# Reading the interface of a bacterioferritin minibinder

Target, bacterioferritin: MQLENKDKVFEILNKILETEMAGVVRYTHYSLMIIGHNRIPIVSWMQSQAKESLAHATEAGEMITHFDGHPSLEIAELSETYQHNIDNILRESLEHENKAKDYYYELLKLVEGKSVLLEEYARKLIVEEETHIGEVEKMLRRSY

Starting minibinder, 89 residues: SKKKKRKKKKIDIAFAQKYLEVAERILALGNPDVERLHRLMEELIKEGVPLEEGAEILRENAKYPTEEFMDLMKELLKFNIDYYDSQHN

Backbone model:
């Protein structure tokens, strides 16, 4: 499989991988921090998001190796805020999900018209990220 | 002169995968102490309490200190200490 601009593609894919692995840590941490009467459904959702982040990171790594690249062993930078308030945790999640989404859009722009494989990959993940963002926004509206 | 690099304690893919695995096992146990002890961990870490002493404090403050649960909570404490150190040292 031939791909032009491999260095730029690997750079973005590794940013995706590192961001998704940071999501693994972030959502795992949140799942242990949530307290209150409604925690069980939100904890379950957070666990699901951590597992999906791991799956997305794995897919990014597989895409990198498909093109003979070297996947990063690092994760993106995280900040501990010690938030136990569900609304604040959800706002932090939204910021993280938007960052991941932006990298998928950046990948799509780079490979559009050059690789059907990477175009379809990026579009799939954009749909998944925008779906997660919508779920977080709906959860934030429940605080009424 | 610098023998230990606190910032060299990296939060990497291996850390993330193990953290998820430990957390899943803790939550699967369904122990009602989990949230309260996690909050206690935050205080112990900010106070600089060493891992072994912190683990003993968690055990003494647990209402349901089963062996498997307390072993996993000690692992979680270690992860949280490493995470805190990666951001502040």
């Amino acid at each position: 499989m031939q791909l032009e601009n491999k260095d730029k593609v690997f750079e973005i894919l590794n940013k995706i991988l590192e961001t998704e692995m940071a999501g693994v840590v972030r959502y795992t941490h949140y799942s242990l921090m949530i307290i209150g009467h409604n925690r069980i459904p939100i904890v379950s959702w957070m666990q699901s998001q951590a597992k999906e982040s791991l799956a997305h990171a794995t897919e990014a790594g597989e895409m990198i190796t498909h093109f003979d690249g070297h996947p990063s062993l690092e994760i993106a930078e995280l900040s501990e805020t010690y938030q136990h308030n569900i609304d604040n945790i959800l706002r932090e999640s939204l910021e993280h999900e938007n960052k991941a989404k932006d990298y998928y859009y950046e990948l799509l722009k780079l490979v559009e018209g050059k690789s059907v494989l990477l175009e379809e990959y990026a579009r799939k993940l954009i749909v998944e990220e925008e779906t997660h963002i919508g779920e977080v926004e709906k959860m934030l509206r429940r605080s009424y | 002169s610098k023998k230990k690099k606190r910032k060299k304690k990296k939060i990497d893919i291996a850390f993330a995968q193990k953290y998820l695995e430990v957390a899943e096992r803790i939550l699967a146990l369904g122990n009602p102490d989990v949230e309260r002890l996690h909050r206690l961990m935050e205080e112990l870490i900010k106070e600089g309490v060493p891992l072994e002493e912190g683990a003993e404090i968690l055990r003494e403050n647990a209402k349901y200190p089963t062996e498997e649960f307390m072993d996993l909570m000690k692992e979680l404490l270690k992860f949280n200490i490493d995470y805190y150190d990666s951001q502040h040292n």

The site on this bacterial iron-storage protein includes a helical surface bearing Met21, Val24, Val25, His29, Leu32, Met33, Lys51 and Leu54, together with loop residues such as Ile35, Leu73, Ile75 and Tyr82. The binder meets it mainly through helices 1, 2 and 4.

All structures and outcomes here are computational predictions, and none has been measured. Each candidate makes replacements in the reference, the best binder so far, and is compared with it.

## 1. Glu35Pro

Problem: Binder Glu35, in helix 2, rests on target Ile35 and forms a salt bridge with target Arg39. How does proline fare here?

Solution: The candidate scores far above the start and becomes the reference. Pro35 lies against both target residues, and binder Tyr83 gains contact with target His29. A compact, rigid ring probably fits this spot better than a flexible acid.

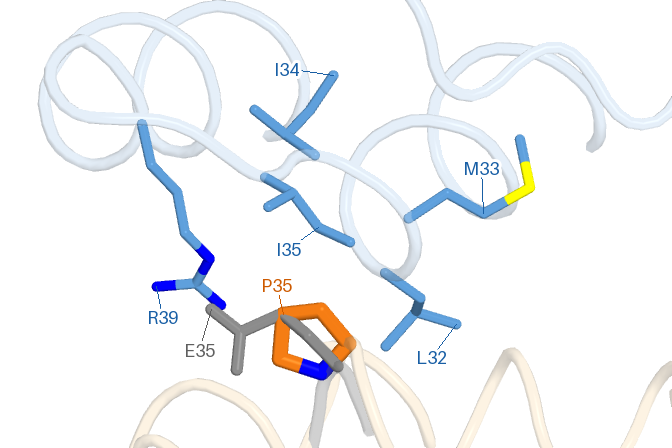
Glu35Pro near target Ile35 and Arg39, with the old side chain gray, the new one orange and target residues blue. Throughout, dashed lines are the polar contacts of just the one model drawn; only those that persist from model to model count as bonds in the text.

## 2. Leu20Val

Problem: Binder Leu20, in helix 1, sits against target Val24. What does the shorter valine do?

Solution: It is predicted to be harmful, and the reference stays. Val20 only grazes the target, while binder Ile13 loses its backbone hydrogen bond to target Leu73. Other contacts shift too, so the cost may reflect how the helix settles in this particular design.

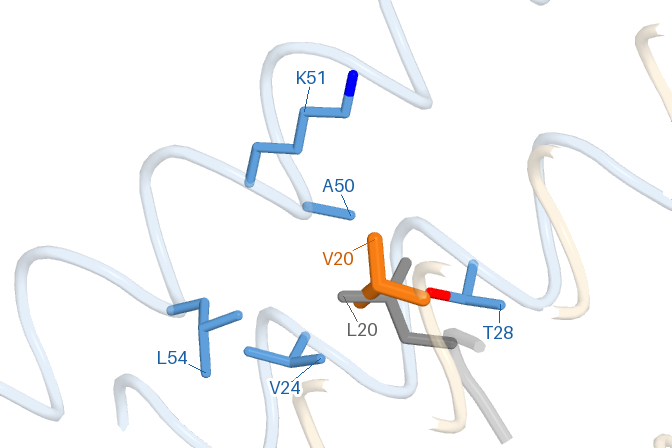
Leu20Val among target Val24, Thr28, Ala50 and Lys51.

## 3. Glu24Tyr

Problem: Binder Glu24, in helix 1, forms a salt bridge with target Lys51. What happens with tyrosine?

Solution: The replacement is computed to be strongly unfavorable and is dropped. Tyr24 still touches target Lys51, without the charge pairing. A bulky aromatic ring may suit this polar spot less well than a flexible, charged side chain.

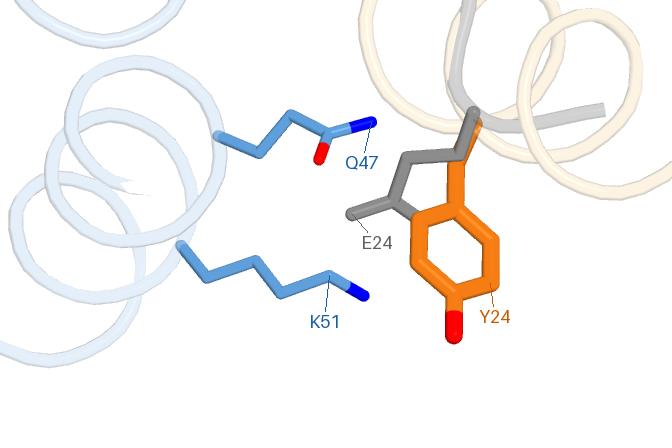
Glu24Tyr beside target Gln47 and Lys51.

## 4. Gln17Ile, Glu24Phe, His38Ile

Problem: In helix 1, binder Gln17 brushes target Met21 and Leu54, and binder Glu24 pairs with target Lys51. In helix 2, binder His38 meets target Leu32 and Met33. What if all three become hydrophobic?

Solution: The candidate scores far below the reference. Ile17 has no lasting contact, Phe24 and Ile38 touch only lightly, and the salt bridge is gone. Added hydrophobicity seems to bring no useful packing, though no single replacement can be blamed.

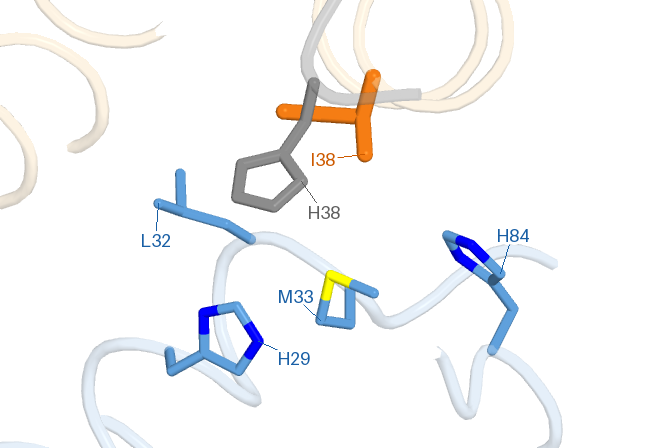
His38Ile near target His29, Leu32 and Met33.

## 5. Leu27Met, Leu76Ala

Problem: Binder Leu27 (helix 1) contacts target Leu32, Val43 and Gln47, and binder Leu76 (helix 4) also meets target Leu32. How do methionine and alanine compare?

Solution: Together they are predicted to be very harmful. Met27 keeps only target Leu32, and Ala76 has no stable partner. Thinner packing around this hydrophobic patch is the likely cause.

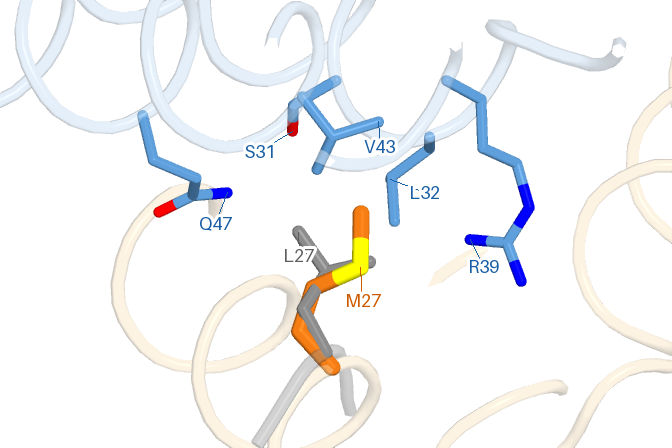
Leu27Met near target Leu32, Val43 and Gln47.

## 6. Lys10Asn

Problem: Binder Lys10, in the loop before helix 1, lightly touches target Glu74. What is the effect of asparagine?

Solution: This candidate scores below the reference. Asn10 skims target Leu73, binder Ile13 loses its hydrogen bond to that residue, and binder Phe15 leaves target Val25. The contacts gained elsewhere along helix 1 apparently do not compensate here.

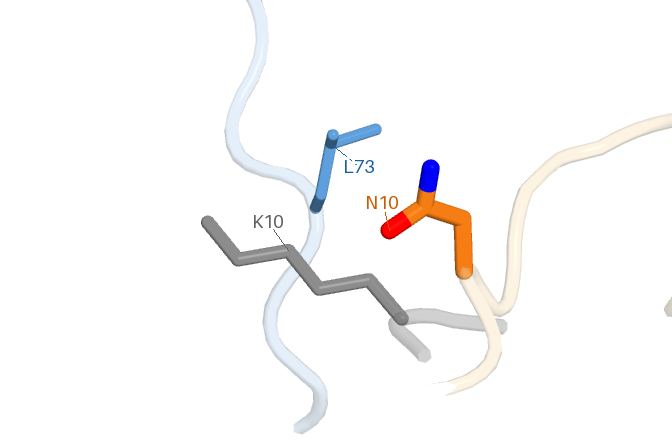
Lys10Asn beside target Leu73, with the old binder laid onto the new pose.

## 7. Lys10Asn, Ala16Leu, Tyr83Ile

Problem: Binder Lys10 grazes target Glu74, binder Ala16 (helix 1) touches target Val24, and binder Tyr83 (helix 4) meets target Val25, His29, Leu78 and Glu80. How do these replacements fare together?

Solution: They are computed to be favorable, and all three enter the reference. Asn10 contacts target Leu73, Leu16 spans target Met21 and Val24, and Ile83 keeps target Val25. Binder Ile13 trades target Leu73 for target Leu54 and Ala57. Fuller hydrophobic packing at binder position 16 may contribute, but the gain belongs to the combination.

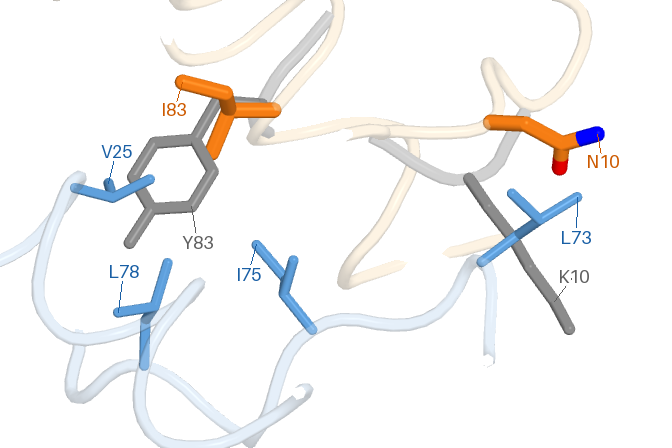
Tyr83Ile and Lys10Asn with target Val25, Leu73 and Leu78, the old binder laid onto the new pose.

## 8. Ile13Leu, Leu27Val, Arg39Pro

Problem: Binder Ile13 (helix 1) touches target Met21, Leu54 and Ala57, and binder Leu27 covers the patch around target Leu32. Binder Arg39 (helix 2) hydrogen-bonds to the backbone of target Met33 and meets target Ile35 and His84. What follows from replacing all three?

Solution: The candidate scores far below the reference. It cannot be placed reliably on the target, so its contacts are unknown. Proline may disrupt helix 2 at this position, and valine may lack the reach of leucine.

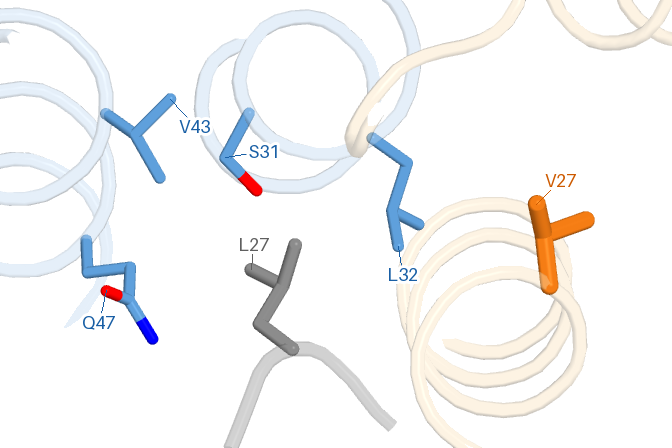
Leu27Val near target Leu32, Val43 and Gln47, with the variant laid onto the earlier pose.

## 9. Leu20Val, Glu42Met

Problem: Binder Leu20 now lies against target Ala50, Lys51 and Leu54, while binder Glu42 (helix 2) brushes target His29, Met33 and Tyr82. How does this pair of replacements do?

Solution: The pair is predicted to be helpful and is carried forward. Val20 makes only glancing contacts, as does Met42 with target His29 and Glu80, so the contacts do not explain the gain. Valine alone is unfavorable in candidate 2, but the reference has since changed, so methionine cannot take sole credit.

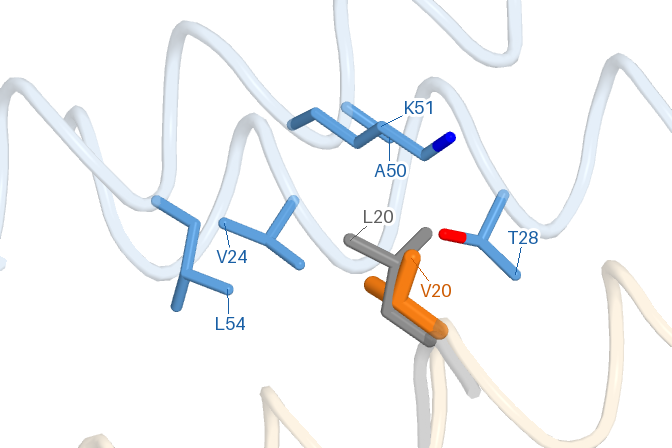
Leu20Val among target Val24, Ala50, Lys51 and Leu54.

## 10. Asp12Val, Tyr19Ser

Problem: Binder loop residue Asp12 grazes target Met21, and binder Tyr19 (helix 1) rests on target Val25 and Thr28. What do valine and serine change?

Solution: The candidate scores about level with the reference, which stays. Val12 nestles against target Met21, Leu73 and Ile75, while Ser19 scarcely reaches target Thr28. Packing gained in one place may offset packing lost in the other.

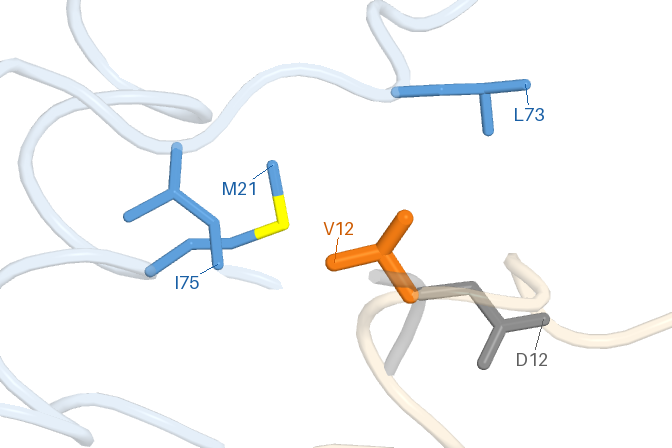
Asp12Val near target Met21, Leu73 and Ile75.

## 11. Lys8Arg, Ile13Gln, Leu27Thr

Problem: Binder loop residue Lys8 forms a salt bridge with target Glu74, binder Ile13 touches target Thr58, and binder Leu27 meets target Ser31, Leu32, Val43 and Gln47. How does this candidate compare?

Solution: It is computed to be highly unfavorable. None of the new side chains holds a contact, and binder His38 and Arg39 both leave target Met33. Making two hydrophobic positions polar plausibly unseats the binder.

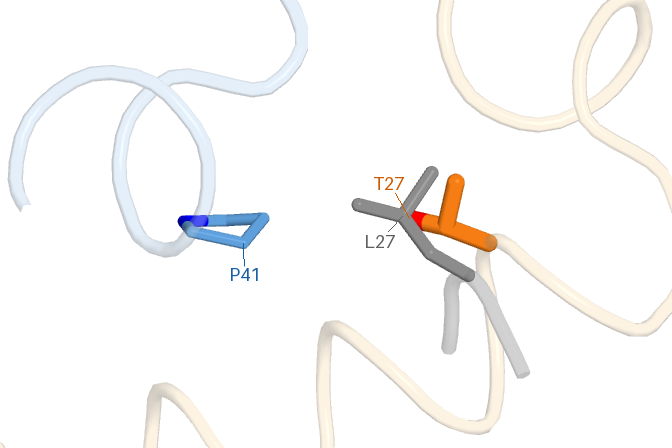
Leu27Thr with target Pro41, the old binder laid onto the new pose.

## 12. Ala23Ile, Gln87Tyr

Problem: Binder Ala23 (helix 1) lightly touches target Thr28 and Leu32. Binder Gln87 (helix 4) hydrogen-bonds to the backbone of target Ile75 and Leu78. What do larger side chains do?

Solution: They are predicted to be very harmful. Ile23 presses on the same two partners, and Tyr87 lies along the loop, bonding instead to the backbone of target Ala76. Contacts with target Ser31 and Met33 are lost elsewhere, suggesting that the added bulk displaces neighboring packing.

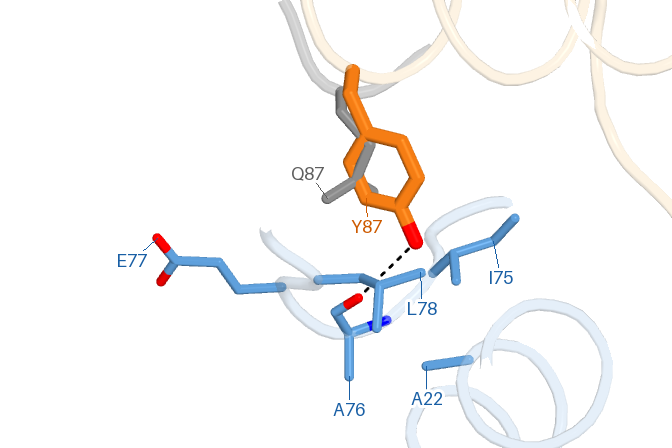
Gln87Tyr beside target Ile75, Ala76, Glu77 and Leu78.

## 13. His38Phe

Problem: Binder His38 hydrogen-bonds to target His29 and rests on target Leu32 and Met33. What happens with phenylalanine?

Solution: The replacement is predicted to be harmless but brings no clear gain, so histidine stays. Phe38 touches all three residues, while binder Tyr19 and Asn80 gain hydrogen bonds to target His29. A flat ring may matter more here than its own hydrogen bond.

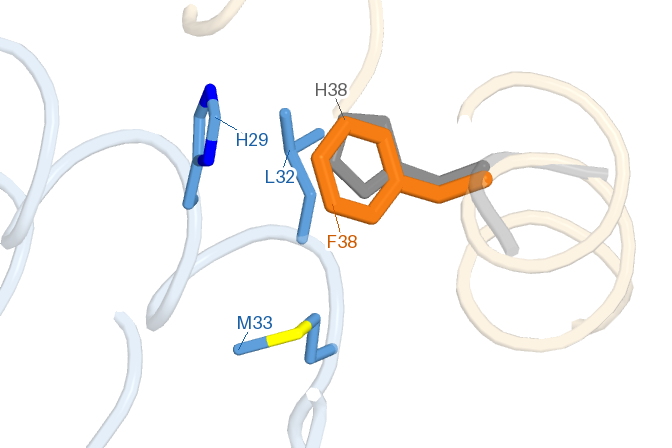
His38Phe with target His29, Leu32 and Met33.

## 14. Glu24Arg, Glu43Asp, Leu76Phe

Problem: Binder Glu24 pairs with target Lys51, binder Glu43 (helix 2) touches target Tyr82, and binder Leu76 meets target Leu32. What is the net effect of these replacements?

Solution: It is computed to be roughly neutral, and the reference stands. Arg24 brushes target Gln47, Asp43 hydrogen-bonds to target Tyr82, and Phe76 covers target Thr28 and Leu32. The salt bridge appears either dispensable or offset by the new contacts.

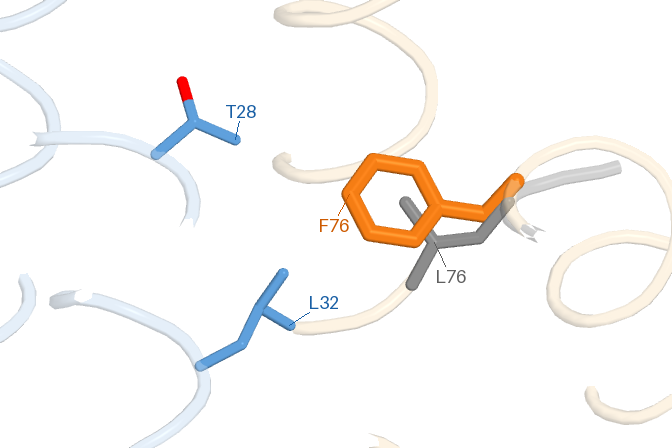
Leu76Phe near target Thr28 and Leu32.

## 15. Pro35Phe, Met42Lys

Problem: Binder Pro35 sits on target Met33 and Ile35, and binder Met42 skims target His29 and Glu80. How do phenylalanine and lysine fare?

Solution: The candidate scores below the reference. Phe35 adds target Leu32 and Arg39, and Lys42 forms a salt bridge with target Glu80. However, binder Val34 loses target Leu32, and binder Arg39 loses target Met33. The larger ring may crowd its neighbors, though its effect is not isolated.

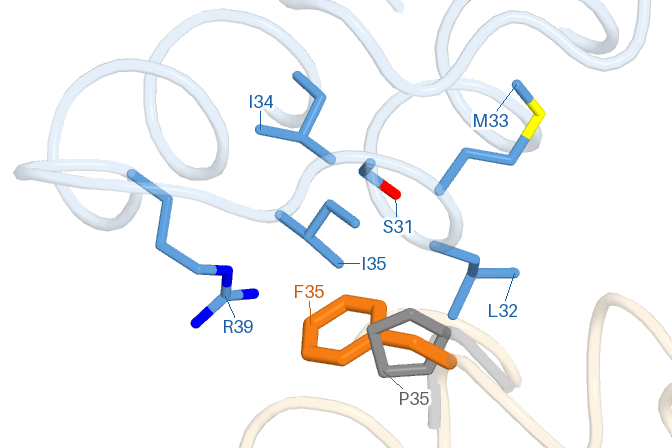
Pro35Phe near target Leu32, Met33, Ile35 and Arg39.

## 16. Ile11Arg, Leu16Gly, Leu76Val

Problem: Binder loop residue Ile11 contacts target Ile75, binder Leu16 spans target Met21 and Val24, and binder Leu76 meets target Leu32. Where does this candidate rank?

Solution: It scores far below the reference. Arg11 finds no lasting partner, and Gly16 and Val76 make only faint contact. Losing hydrophobic packing at three places probably accounts for this, and glycine may also loosen helix 1.

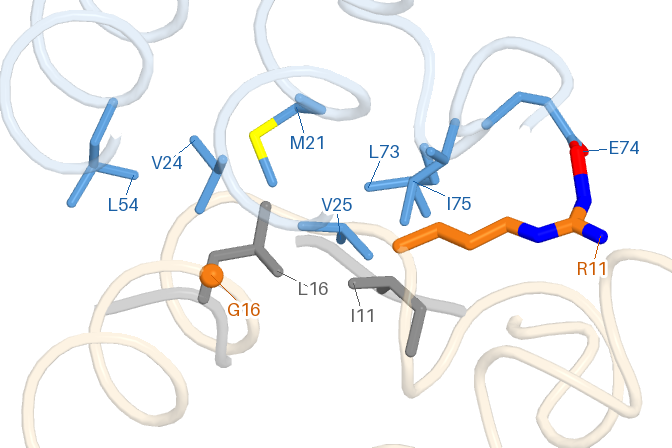
Leu16Gly and Ile11Arg near target Met21, Val24 and Ile75.

## 17. Leu16Asp, Arg39Leu

Problem: Binder Leu16 rests on target Met21 and Val24, while binder Arg39 touches target Met33 and hydrogen-bonds to target His84. What do aspartate and leucine do?

Solution: The pair is computed to be strongly unfavorable. No dependable bound arrangement emerges, so there are no contacts to interpret. A charge facing a hydrophobic surface is a plausible cause, as is leucine's inability to make a side-chain hydrogen bond.

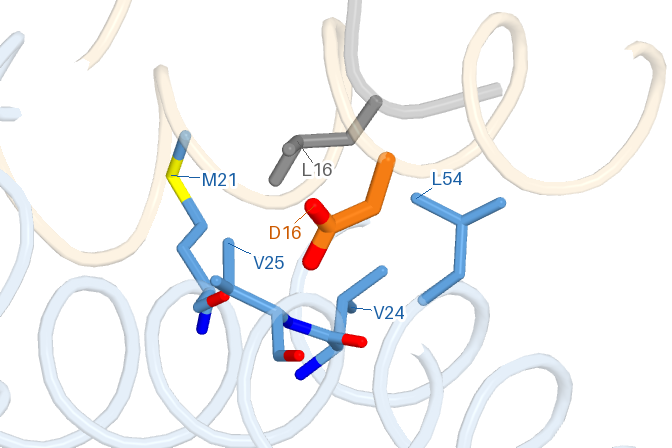
Leu16Asp near target Met21 and Val24, with the variant laid onto the earlier pose.

## 18. Gln17Glu, His38Tyr, Tyr64Asn

Problem: Binder Gln17 touches target Leu54, binder His38 meets target His29, Leu32 and Met33, and binder loop residue Tyr64 has no regular target partner. What results from replacing them?

Solution: The candidate scores about the same as the reference and is not kept. Glu17 retains target Leu54, Tyr38 preserves both the packing and the hydrogen bond to target His29, and Asn64 stays uninvolved. The similar contacts likely explain the similar result.

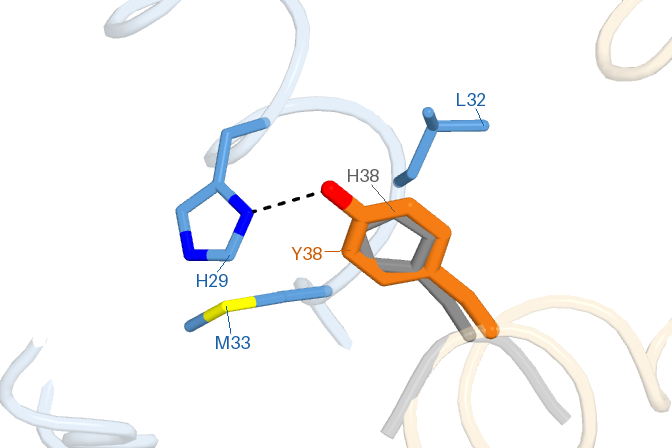
His38Tyr with target His29, Leu32 and Met33.

## 19. Ser1Gly

Problem: Binder Ser1, at the tip of the opening loop, makes no sustained contact with the target. What does glycine change?

Solution: It is predicted to be harmless, with no real benefit, and serine stays. Gly1 also lacks a target partner, presumably because this position lies outside the interface.

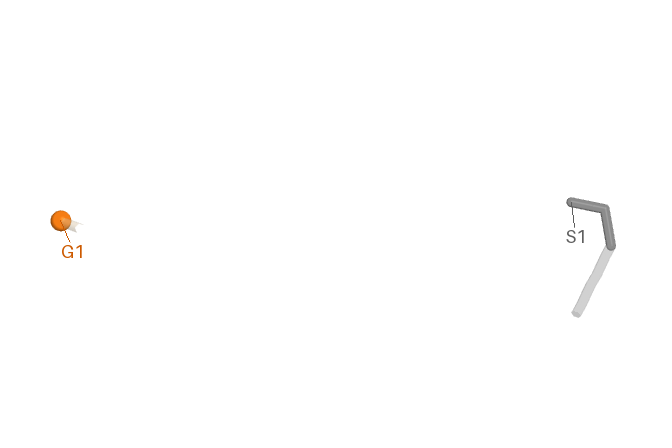
Ser1Gly, with the old binder laid onto the new pose and no target residue close enough to draw.

## What this target wants from a binder

The best design is candidate 9, which carries Lys10Asn, Ala16Leu, Leu20Val, Glu35Pro, Glu42Met and Tyr83Ile. It scores far above the start, and its interface is predicted with confidence.

Final sequence: SKKKKRKKKNIDIAFLQKYVEVAERILALGNPDVPRLHRLMMELIKEGVPLEEGAEILRENAKYPTEEFMDLMKELLKFNIDIYDSQHN

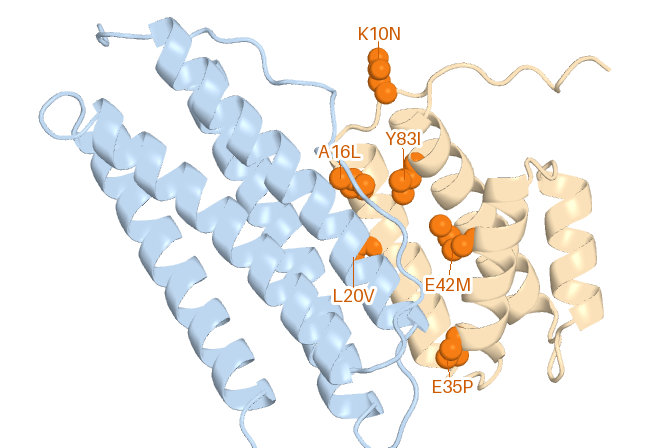
The final complex, with the target pale blue, the binder pale orange and side chains that differ from the start as orange spheres.

The predictions favor well-fitted hydrophobic side chains over two patches. Binder Leu27, Val34, Pro35 and Leu76 cover the area around target Leu32 and Met33, where compact proline is the only replacement to bring a gain on its own. Binder Ile11, Leu16 and Ile83 cover target Ile75, Met21, Val24 and Val25. Binder position 38 accepts a flat ring, whether histidine, phenylalanine or tyrosine.

Around these patches, the favored design keeps polar links from binder Glu24 to target Lys51, binder Arg39 to target His84, and binder Gln87 to the target's loop backbone.

The predictions argue against an aromatic residue at binder position 24. With less certainty, because the replacements come in groups, they also disfavor small or polar residues at positions 16 and 27, shortening Leu76, proline or leucine at 39, and extra bulk at 23, 35 and 87. They favor a close overall fit, and a replacement such as Leu20Val needs judging in the design that surrounds it.